Interviewer: The target is a DUF5858 domain-containing protein from Sulfolobaceae.

Target sequence: MSELEVSLRKMKSKGDKESVLQFLREIMKLIPPSDDFGISLSKKGVHEYVLDRNGVVVISLSEDEFLPFFSANHKRIELDKIPDDVLRDIKVNWKNILDQLRDYALEYSKLDKKYLKVADEINGVLFENL

Starting nanobody, numbered sequentially along the chain: QVQLQESGGGLVQAGGSLRLSCTTSGLIFSVRVMSWFRQAPGEEREFVGAILPLFGRIDYADSVKGRFTISRDNAKNTFYLQMNSLKTEDTAVYYCAADKGYTARPNDPNLYWGQGTQVTVSS

Structure prediction before any mutation:
Amino acid sequence: MSELEVSLRKMKSKGDKESVLQFLREIMKLIPPSDDFGISLSKKGVHEYVLDRNGVVVISLSEDEFLPFFSANHKRIELDKIPDDVLRDIKVNWKNILDQLRDYALEYSKLDKKYLKVADEINGVLFENL
Amino acid sequence: QVQLQESGGGLVQAGGSLRLSCTTSGLIFSVRVMSWFRQAPGEEREFVGAILPLFGRIDYADSVKGRFTISRDNAKNTFYLQMNSLKTEDTAVYYCAADKGYTARPNDPNLYWGQGTQVTVSS
């Protein structure tokens, strides 16, 4: 059983903050090295919470920008600062989170074939836990 | 990499209606803004409208507000522009665009563009 699958099962059974953060840490190890790859975890108001290789970035839409031209502020937060309602979204939406990770691994495998194995690992976790 | 294909353009009389489609493929999870732009001969590309799927926000240019409606079918990965009460000044090539960021600027080098579809409104 992969470390990713162990962390998923623990999050589903315990559901406490630490088990959710451990699930995120295992995902971070598998995210390919691209500036374009971020996993959408949750949306709250004007904020999108995104997981990348370095942790969580909060992307906030500016309400005072001239339409149609939007802009967004990016702010990195510590994992222990993730709001409780976002932690709940991660627990509920783990399948979509893993779907995003697999698709990024498949896209990056065009540059580095070892990411085919990462995609296969993720598919195995998805299959065994549905 | 996002790929875009427009369809549904054609010739229509003023006062008529047309529905344009934009089918998306590739890394669709990376797309944060879907937009429609149009370009008449000899003019610059003009913003028509956009949807921010995650936030459910839809914005329109003043010139089309109340006449055009943007919608989406996630099951088909398709984004629509319903154009009602068409005027001759709506004649243009219509482009869909996808943005991985939250900017819908026509000069953004990170925008992905379709090939365009011609809409011609005759009087």
């Amino acid at each position: 059983m992969s470390e990713l699958e162990v962390s998923l099962r623990k999050m589903k059974s315990k559901g406490d903050k630490e088990s959710v953060l451990q699930f995120l840490r295992e995902i971070m190890k598998l995210i390919p090295p691209s500036d374009d790859f971020g996993i959408s975890l949750s949306k709250k108001g004007v904020h999108e919470y995104v997981l990348d290789r370095n942790g969580v970035v909060v992307i906030s839409l500016s309400e005072d920008e001239f339409l149609p031209f939007f802009s967004a502020n990016h702010k990195r937060i510590e994992l222990d600062k993730i709001p409780d309602d976002v932690l709940r979204d991660i627990k509920v939406n783990w399948k979509n989170i893993l779907d995003q990770l697999r698709d990024y691994a498949l896209e990056y495998s065009k540059l580095d074939k070892k990411y085919l194995k990462v995609a296969d690992e993720i598919n195995g976790v998805l299959f065994e836990n549905l | 990499q996002v790929q875009l294909q427009e369809s549904g353009g054609g010739l229509v009389q003023a006062g008529g209606s047309l529905r344009l489609s934009c089918t998306t493929s590739g890394l669709i999870f990376s797309v944060r803004v879907m937009s429609w732009f149009r370009q008449a001969p000899g003019e610059e590309r003009e913003f028509v409208g956009a949807i921010l799927p995650l936030f459910g926000r839809i914005d329109y240019a003043d010139s089309v507000k109340g006449r055009f409606t943007i919608s989406r079918d996630n099951a088909k990965n398709t984004f629509y522009l319903q154009m009602n009460s068409l005027k001759t000044e709506d004649t243009a090539v219509y482009y869909c665009a996808a943005d991985k960021g939250y900017t819908a600027r026509p000069n953004d080098p990170n925008l992905y563009w379709g090939q365009g579809t011609q809409v011609t409104v005759s009087s």

Designer: Every structure and binding outcome here is computed, not measured.

Interviewer: The first trial combines F29L, L52I and K100V. Is the predicted effect on affinity positive, negative or null?

Designer: Strongly negative. Originally, the binder's F29 rests on target Q100 and D103, its L52 on target F70, and its K100 forms a salt bridge with target D36. Valine cannot pair with an acid, but the variant has no reliable pose to show which change matters.

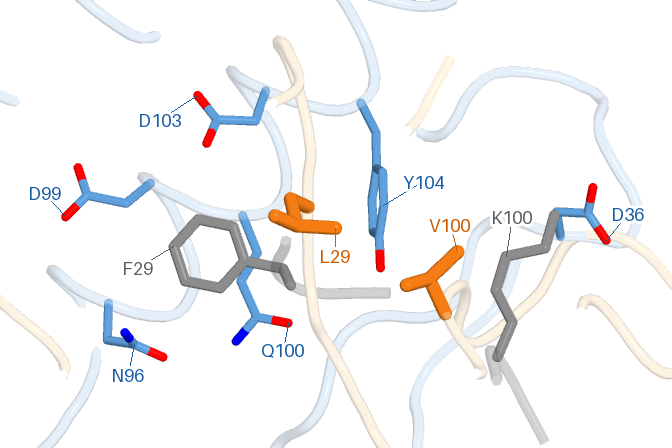
F29L and K100V near target D36, Q100 and D103, with old side chains gray, new ones orange and target residues blue. Each close-up shows one of several predicted models, with close polar atoms joined by dashes; the text goes by what most predictions agree on, which may be fewer bonds.

Interviewer: What happens to predicted affinity with F29L, V31I and R32K?

Designer: It falls sharply, and the binder's placement becomes uncertain. In CDR1, V31 has no steady contact, while R32 pairs with target E48. Lysine keeps the charge but offers less reach and fewer hydrogen bonds, which may matter.

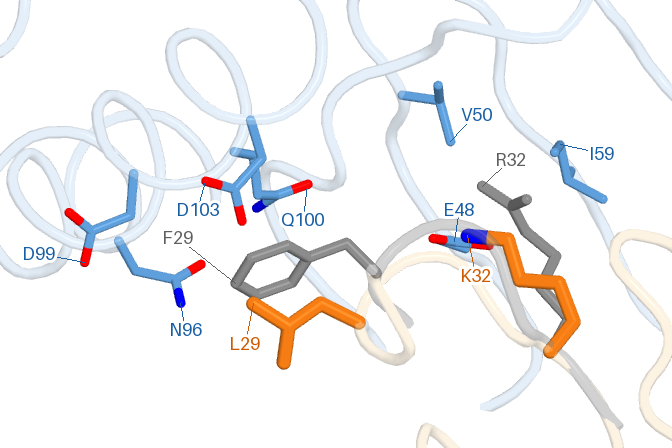
F29L and R32K near target E48, Q100 and D103.

Interviewer: Should I expect F29S, L54I and A104F to leave binding intact or change it?

Designer: Change it for the better, by prediction, so this becomes the current lead. The binder's S29 only grazes target D103, and I54 keeps leucine's contacts with target K43 and E48. In CDR3, F104 reaches target L67 as well as F70, plausibly covering more hydrophobic surface. The binder's R32 also gains a hydrogen bond to the target's G38 backbone. No replacement can be credited alone.

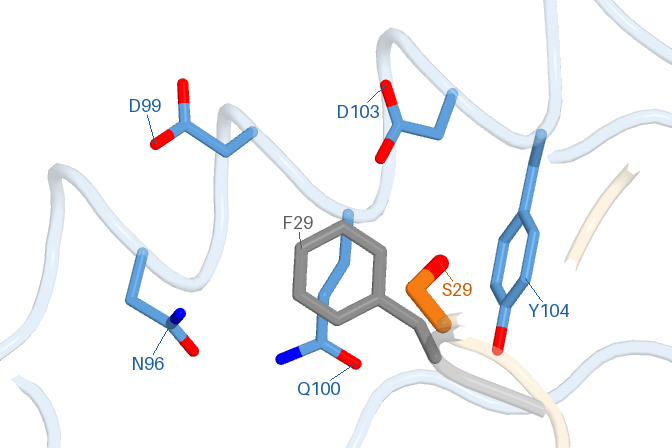
F29S near target Q100 and D103.

Interviewer: Is the modelled effect of R32K, K100T and D108S on that lead positive, negative or null?

Designer: Very negative. The binder's K32 still pairs with target E48 but loses arginine's packing there and its bond to G38. Its T100 gives up the salt bridge to target D36, and position 108 has no steady contact either way. Positive charge alone seems insufficient at 32.

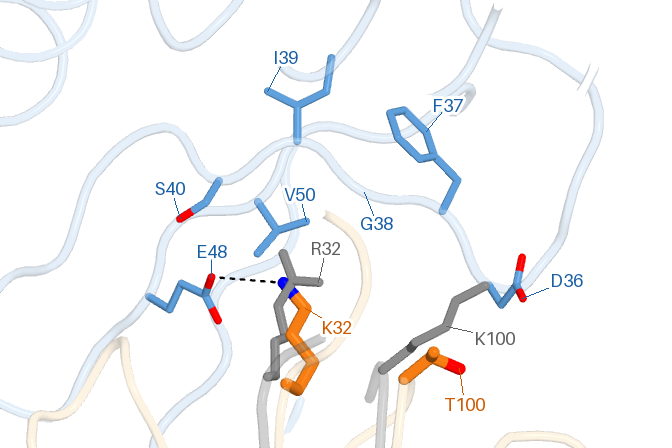
R32K and K100T near target D36, G38 and E48.

Interviewer: How does predicted affinity respond to S30A, F55S and R57K?

Designer: It drops steeply, with no dependable pose. The binder's S30 has no regular partner, and its R57 bonds to the target's E65 backbone. In CDR2, F55 lies against target K43, V46, H47, E48 and L61. Serine could hardly fill that space, making it my main suspect.

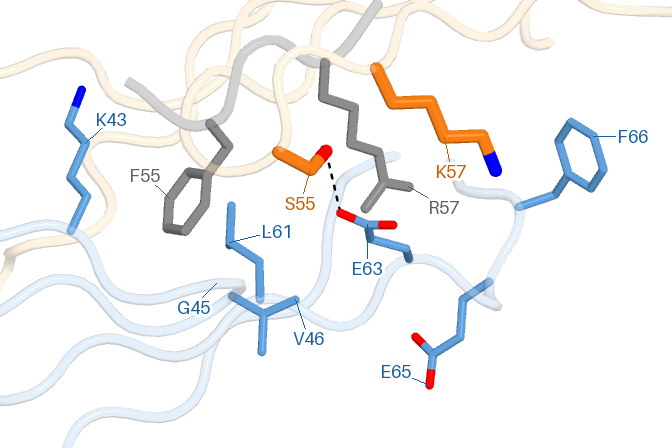
F55S and R57K near target K43, V46, L61 and E65.

Interviewer: Should I expect L27R, L52F and D59Y to preserve binding?

Designer: No, it is predicted to be much worse. The binder's L27 sits against Y104 and E107 on a target helix, while its L52 and D59 meet target L67. Added bulk might crowd these sites, though the complex is too uncertain to tell.

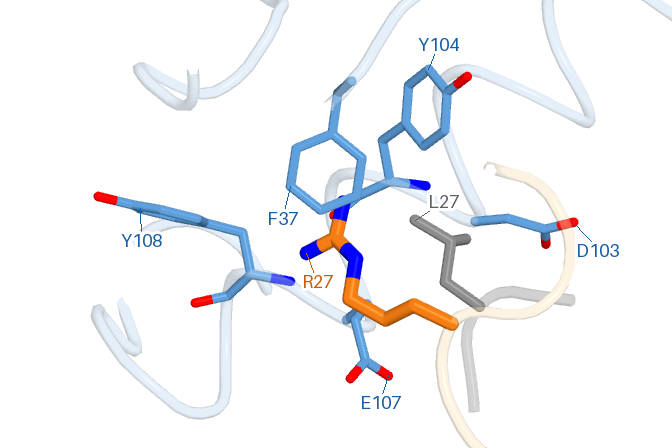
L27R near target Y104 and E107.

Interviewer: Which way do G26L, K100R and Y112L move computed affinity?

Designer: Down. The binder's L26 now packs against target E107, and R100 moves its salt bridge from target D36 to E107. Its L112 loses tyrosine's light touch on D36, and its D59 loses a bond to the target's L67 backbone. The new contacts apparently don't make up for the lost ones.

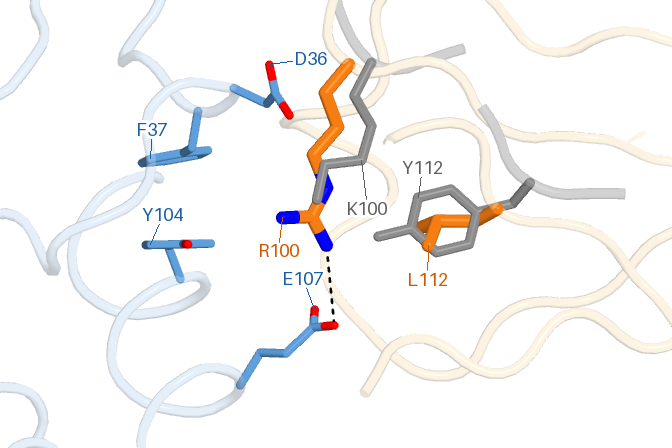
K100R and Y112L near target D36 and E107.

Interviewer: What happens to modelled affinity with L27M, I54T and F55Y?

Designer: It falls a long way, and no convincing pose emerges. Methionine is more flexible than leucine against the target helix. Threonine and tyrosine bring hydroxyls to where the binder meets target K43 and E48, and burying those without partners could be costly.

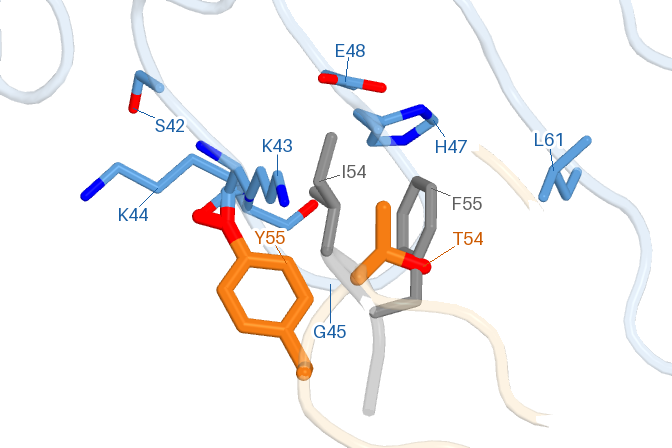
F55Y and I54T near target K43, H47, E48 and L61.

Interviewer: Would you expect A50D, I54L and Y102E to change binding?

Designer: Yes, greatly for the worse, with no trustworthy pose predicted. I54L merely restores the starting residue. The binder's A50 touches target L67, and its Y102 bonds to target E48 while packing on I59 and L61. Acids probably suit neither these hydrophobic neighbours nor E48's negative charge.

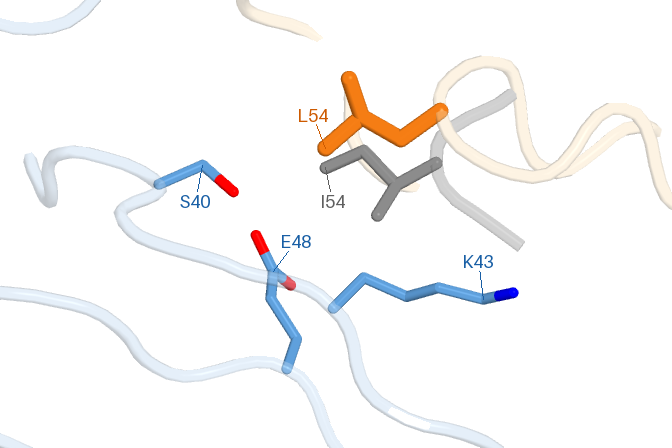
I54L near target K43 and E48.

Interviewer: Is the predicted effect of R32K, A50S and I54K positive, negative or null?

Designer: Heavily negative, and the pose is unresolved. Besides losing arginine again, the binder puts a polar group beside target L67 and a positive charge near target K43. Either could be unfavorable, although target E48 is also close to that charge.

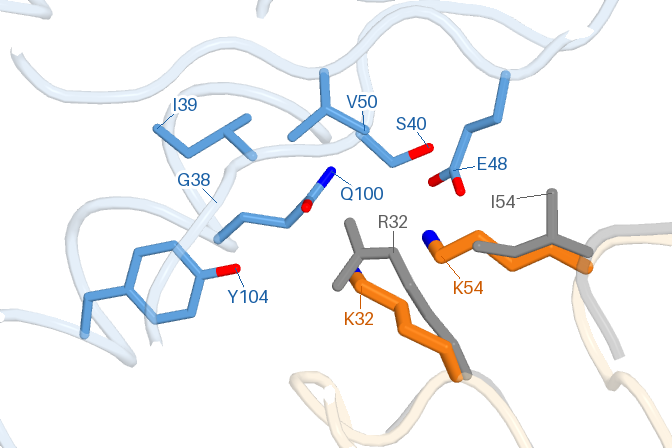
I54K and R32K near target G38, E48 and K43.

Interviewer: What becomes of predicted affinity with L52I, I54L and K100V?

Designer: It declines severely, without a settled pose. The binder's 52, beside target L67, and 54, beside target K43, change only their branching, while 100 loses its charge. L52I and K100V also appear together in the first trial, casting suspicion on the pair without separating them.

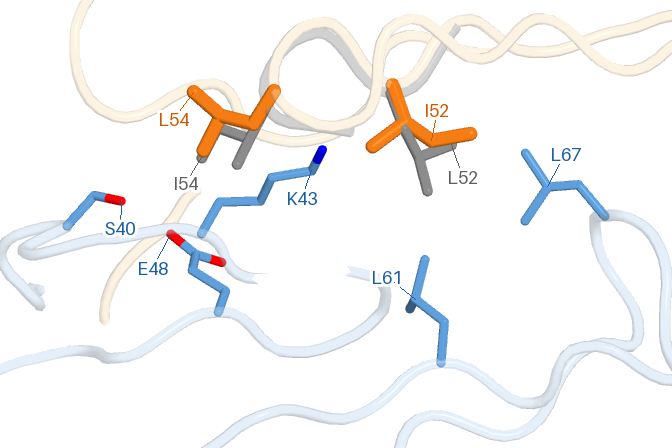
I54L and L52I near target K43, E48 and L67.

Interviewer: Should I expect binding to hold with R32K, R57S and K100T?

Designer: No, the prediction is far worse, and the binder cannot be placed reliably. These replacements alter its polar links to target G38, E48, E65 and D36. Every variant so far with R32K fares badly, though always alongside other replacements.

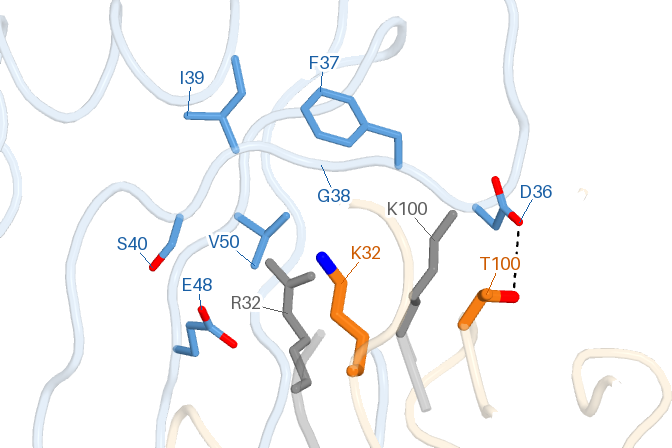
R32K and K100T near target D36, G38 and E48.

Interviewer: Is the computed effect of A50L, K100Q and F104Y positive, negative or null?

Designer: Positive, and all three enter the current lead. The pose shifts, and the binder's L50 meets target F70 where alanine met L67. Its Y104 keeps F70, adds target I59 and A72, and hydrogen-bonds to E48, while its R57 gains a salt bridge to target E63. Its Q100 only brushes target D36, so that salt bridge is dispensable in this setting.

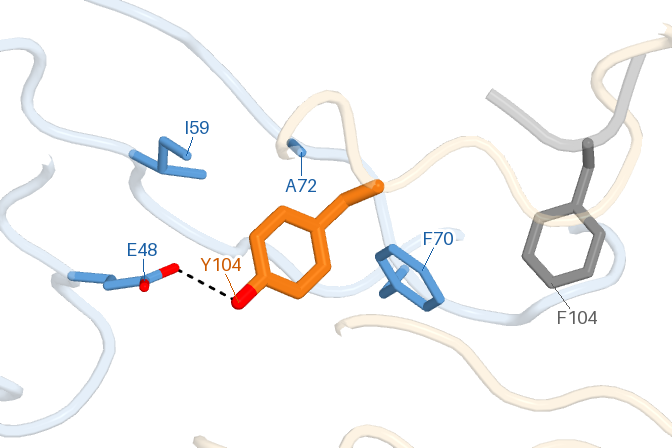
F104Y near target E48, I59, F70 and A72.

Interviewer: What do S29A, Y102F and T103I do to predicted affinity?

Designer: They lower it drastically, leaving no credible pose. The binder's S29 and T103 make only glancing contacts, but its Y102 now nestles among target residues including F37, V50 and I59, and hydrogen-bonds to D52. Phenylalanine lacks the hydroxyl, a plausible but unisolated cause.

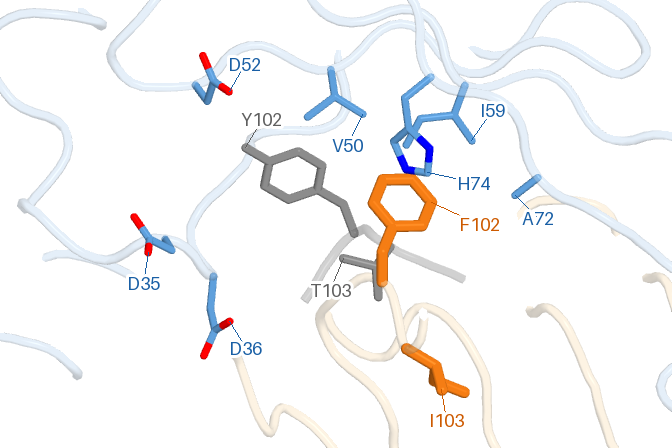
Y102F and T103I near target V50, D52, I59 and H74.

Interviewer: Should I expect S29R, G101K and Y104V to leave binding intact or change it?

Designer: Change it, with a predicted improvement that makes this the current lead. The binder's R29 packs on target Y104. Its K101 lies against target D35 and D36, an acidic loop that should suit lysine, and hydrogen-bonds to the D35 backbone and, through its own backbone, to target H74. Its V104 gives up the bond to target E48 and packs on P68 and F70, so a ring seems optional there.

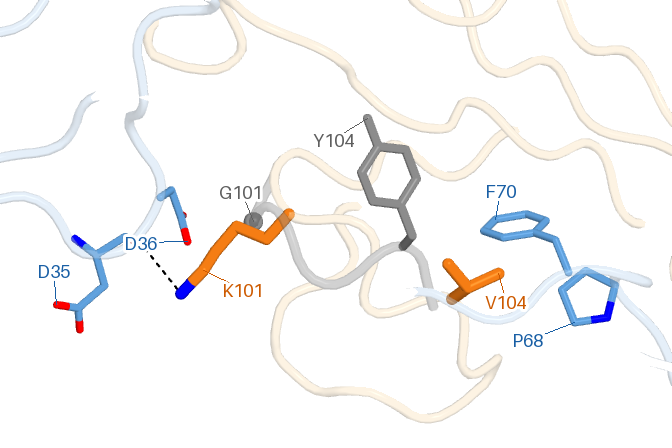
Y104V and G101K near target D35, D36, P68 and F70.

Interviewer: Is the predicted effect of G26R, L27Y and D59W positive, negative or null?

Designer: Negative. The binder's R26 scarcely reaches target D103, and Y27 keeps target E107 but trades Y104 and Y108 for L106. Its W59 adds target E63 and F70 to the existing F69 contact, while its R29 leaves target Y104 to pair with D103. Losing the packing on the target's tyrosines may outweigh these gains.

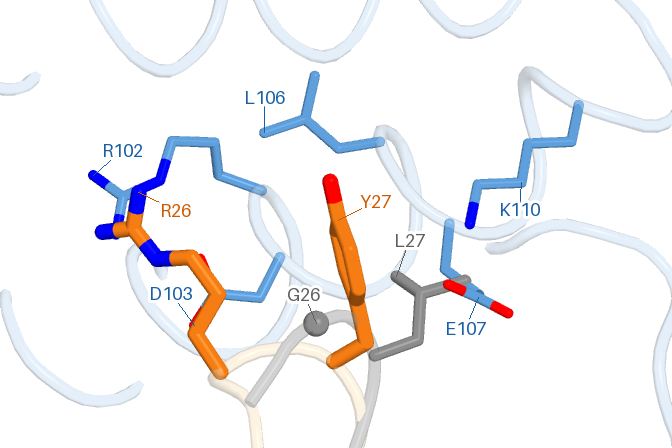
L27Y and G26R near target D103, L106 and E107.

Interviewer: What happens to modelled affinity with L52E, I54D and R57L?

Designer: It plunges, and the pose is indeterminate. The binder would place one acid against hydrophobic target L61 and F70 and another beside target E48, while losing its salt bridge to E63. Each could plausibly hurt.

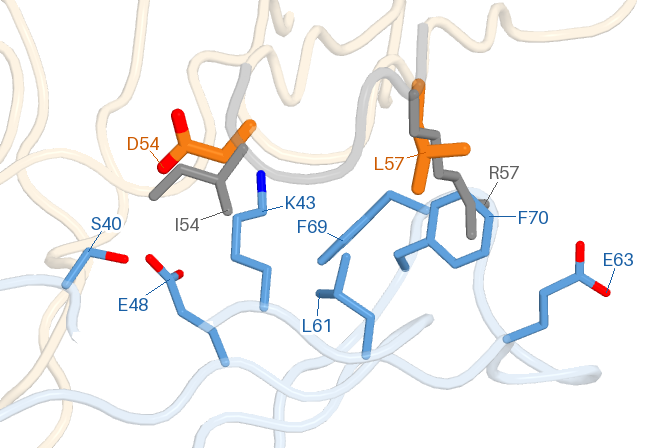
I54D and R57L near target K43, E48, E63 and F69.

Interviewer: Which design is best overall?

Designer: The lead from the S29R, G101K and Y104V trial, which also carries L54I, A50L and K100Q. It is predicted to bind far better than the start, with a confidently modelled interface.

Final sequence: QVQLQESGGGLVQAGGSLRLSCTTSGLIRSVRVMSWFRQAPGEEREFVGLILPIFGRIDYADSVKGRFTISRDNAKNTFYLQMNSLKTEDTAVYYCAADQKYTVRPNDPNLYWGQGTQVTVSS

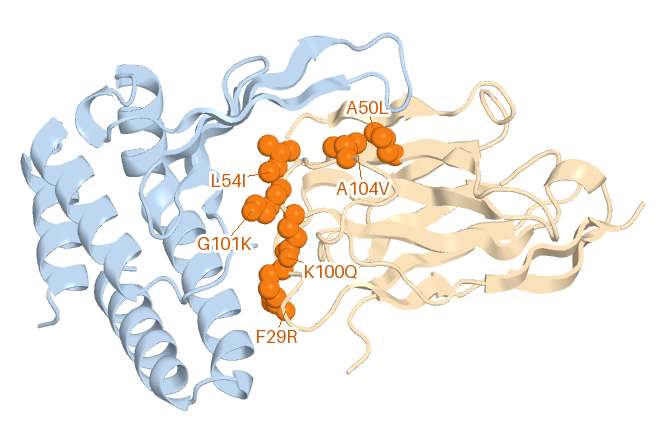
The whole final complex, with the target pale blue, the binder pale orange and side chains that differ from the start as orange spheres.

Interviewer: What does this target want from a binder?

Designer: The predictions favor hydrophobic cover for target L61, P68 and F70, supplied by the binder's L50, L52 and V104. They favor nonpolar residues at binder 54 and 55, notably F55, against target K43 and E48, and leucine at 27 against the helix tyrosines. The target's acids appear to suit binder R32 and Y102 at E48, R57 at E63, and K101 beside D35 and D36.

They argue against acids at binder 50, 52, 54 or 102, and against assuming that R32K, F55Y or Y102F is harmless. Since replacements always come in groups, each single-position preference remains an inference.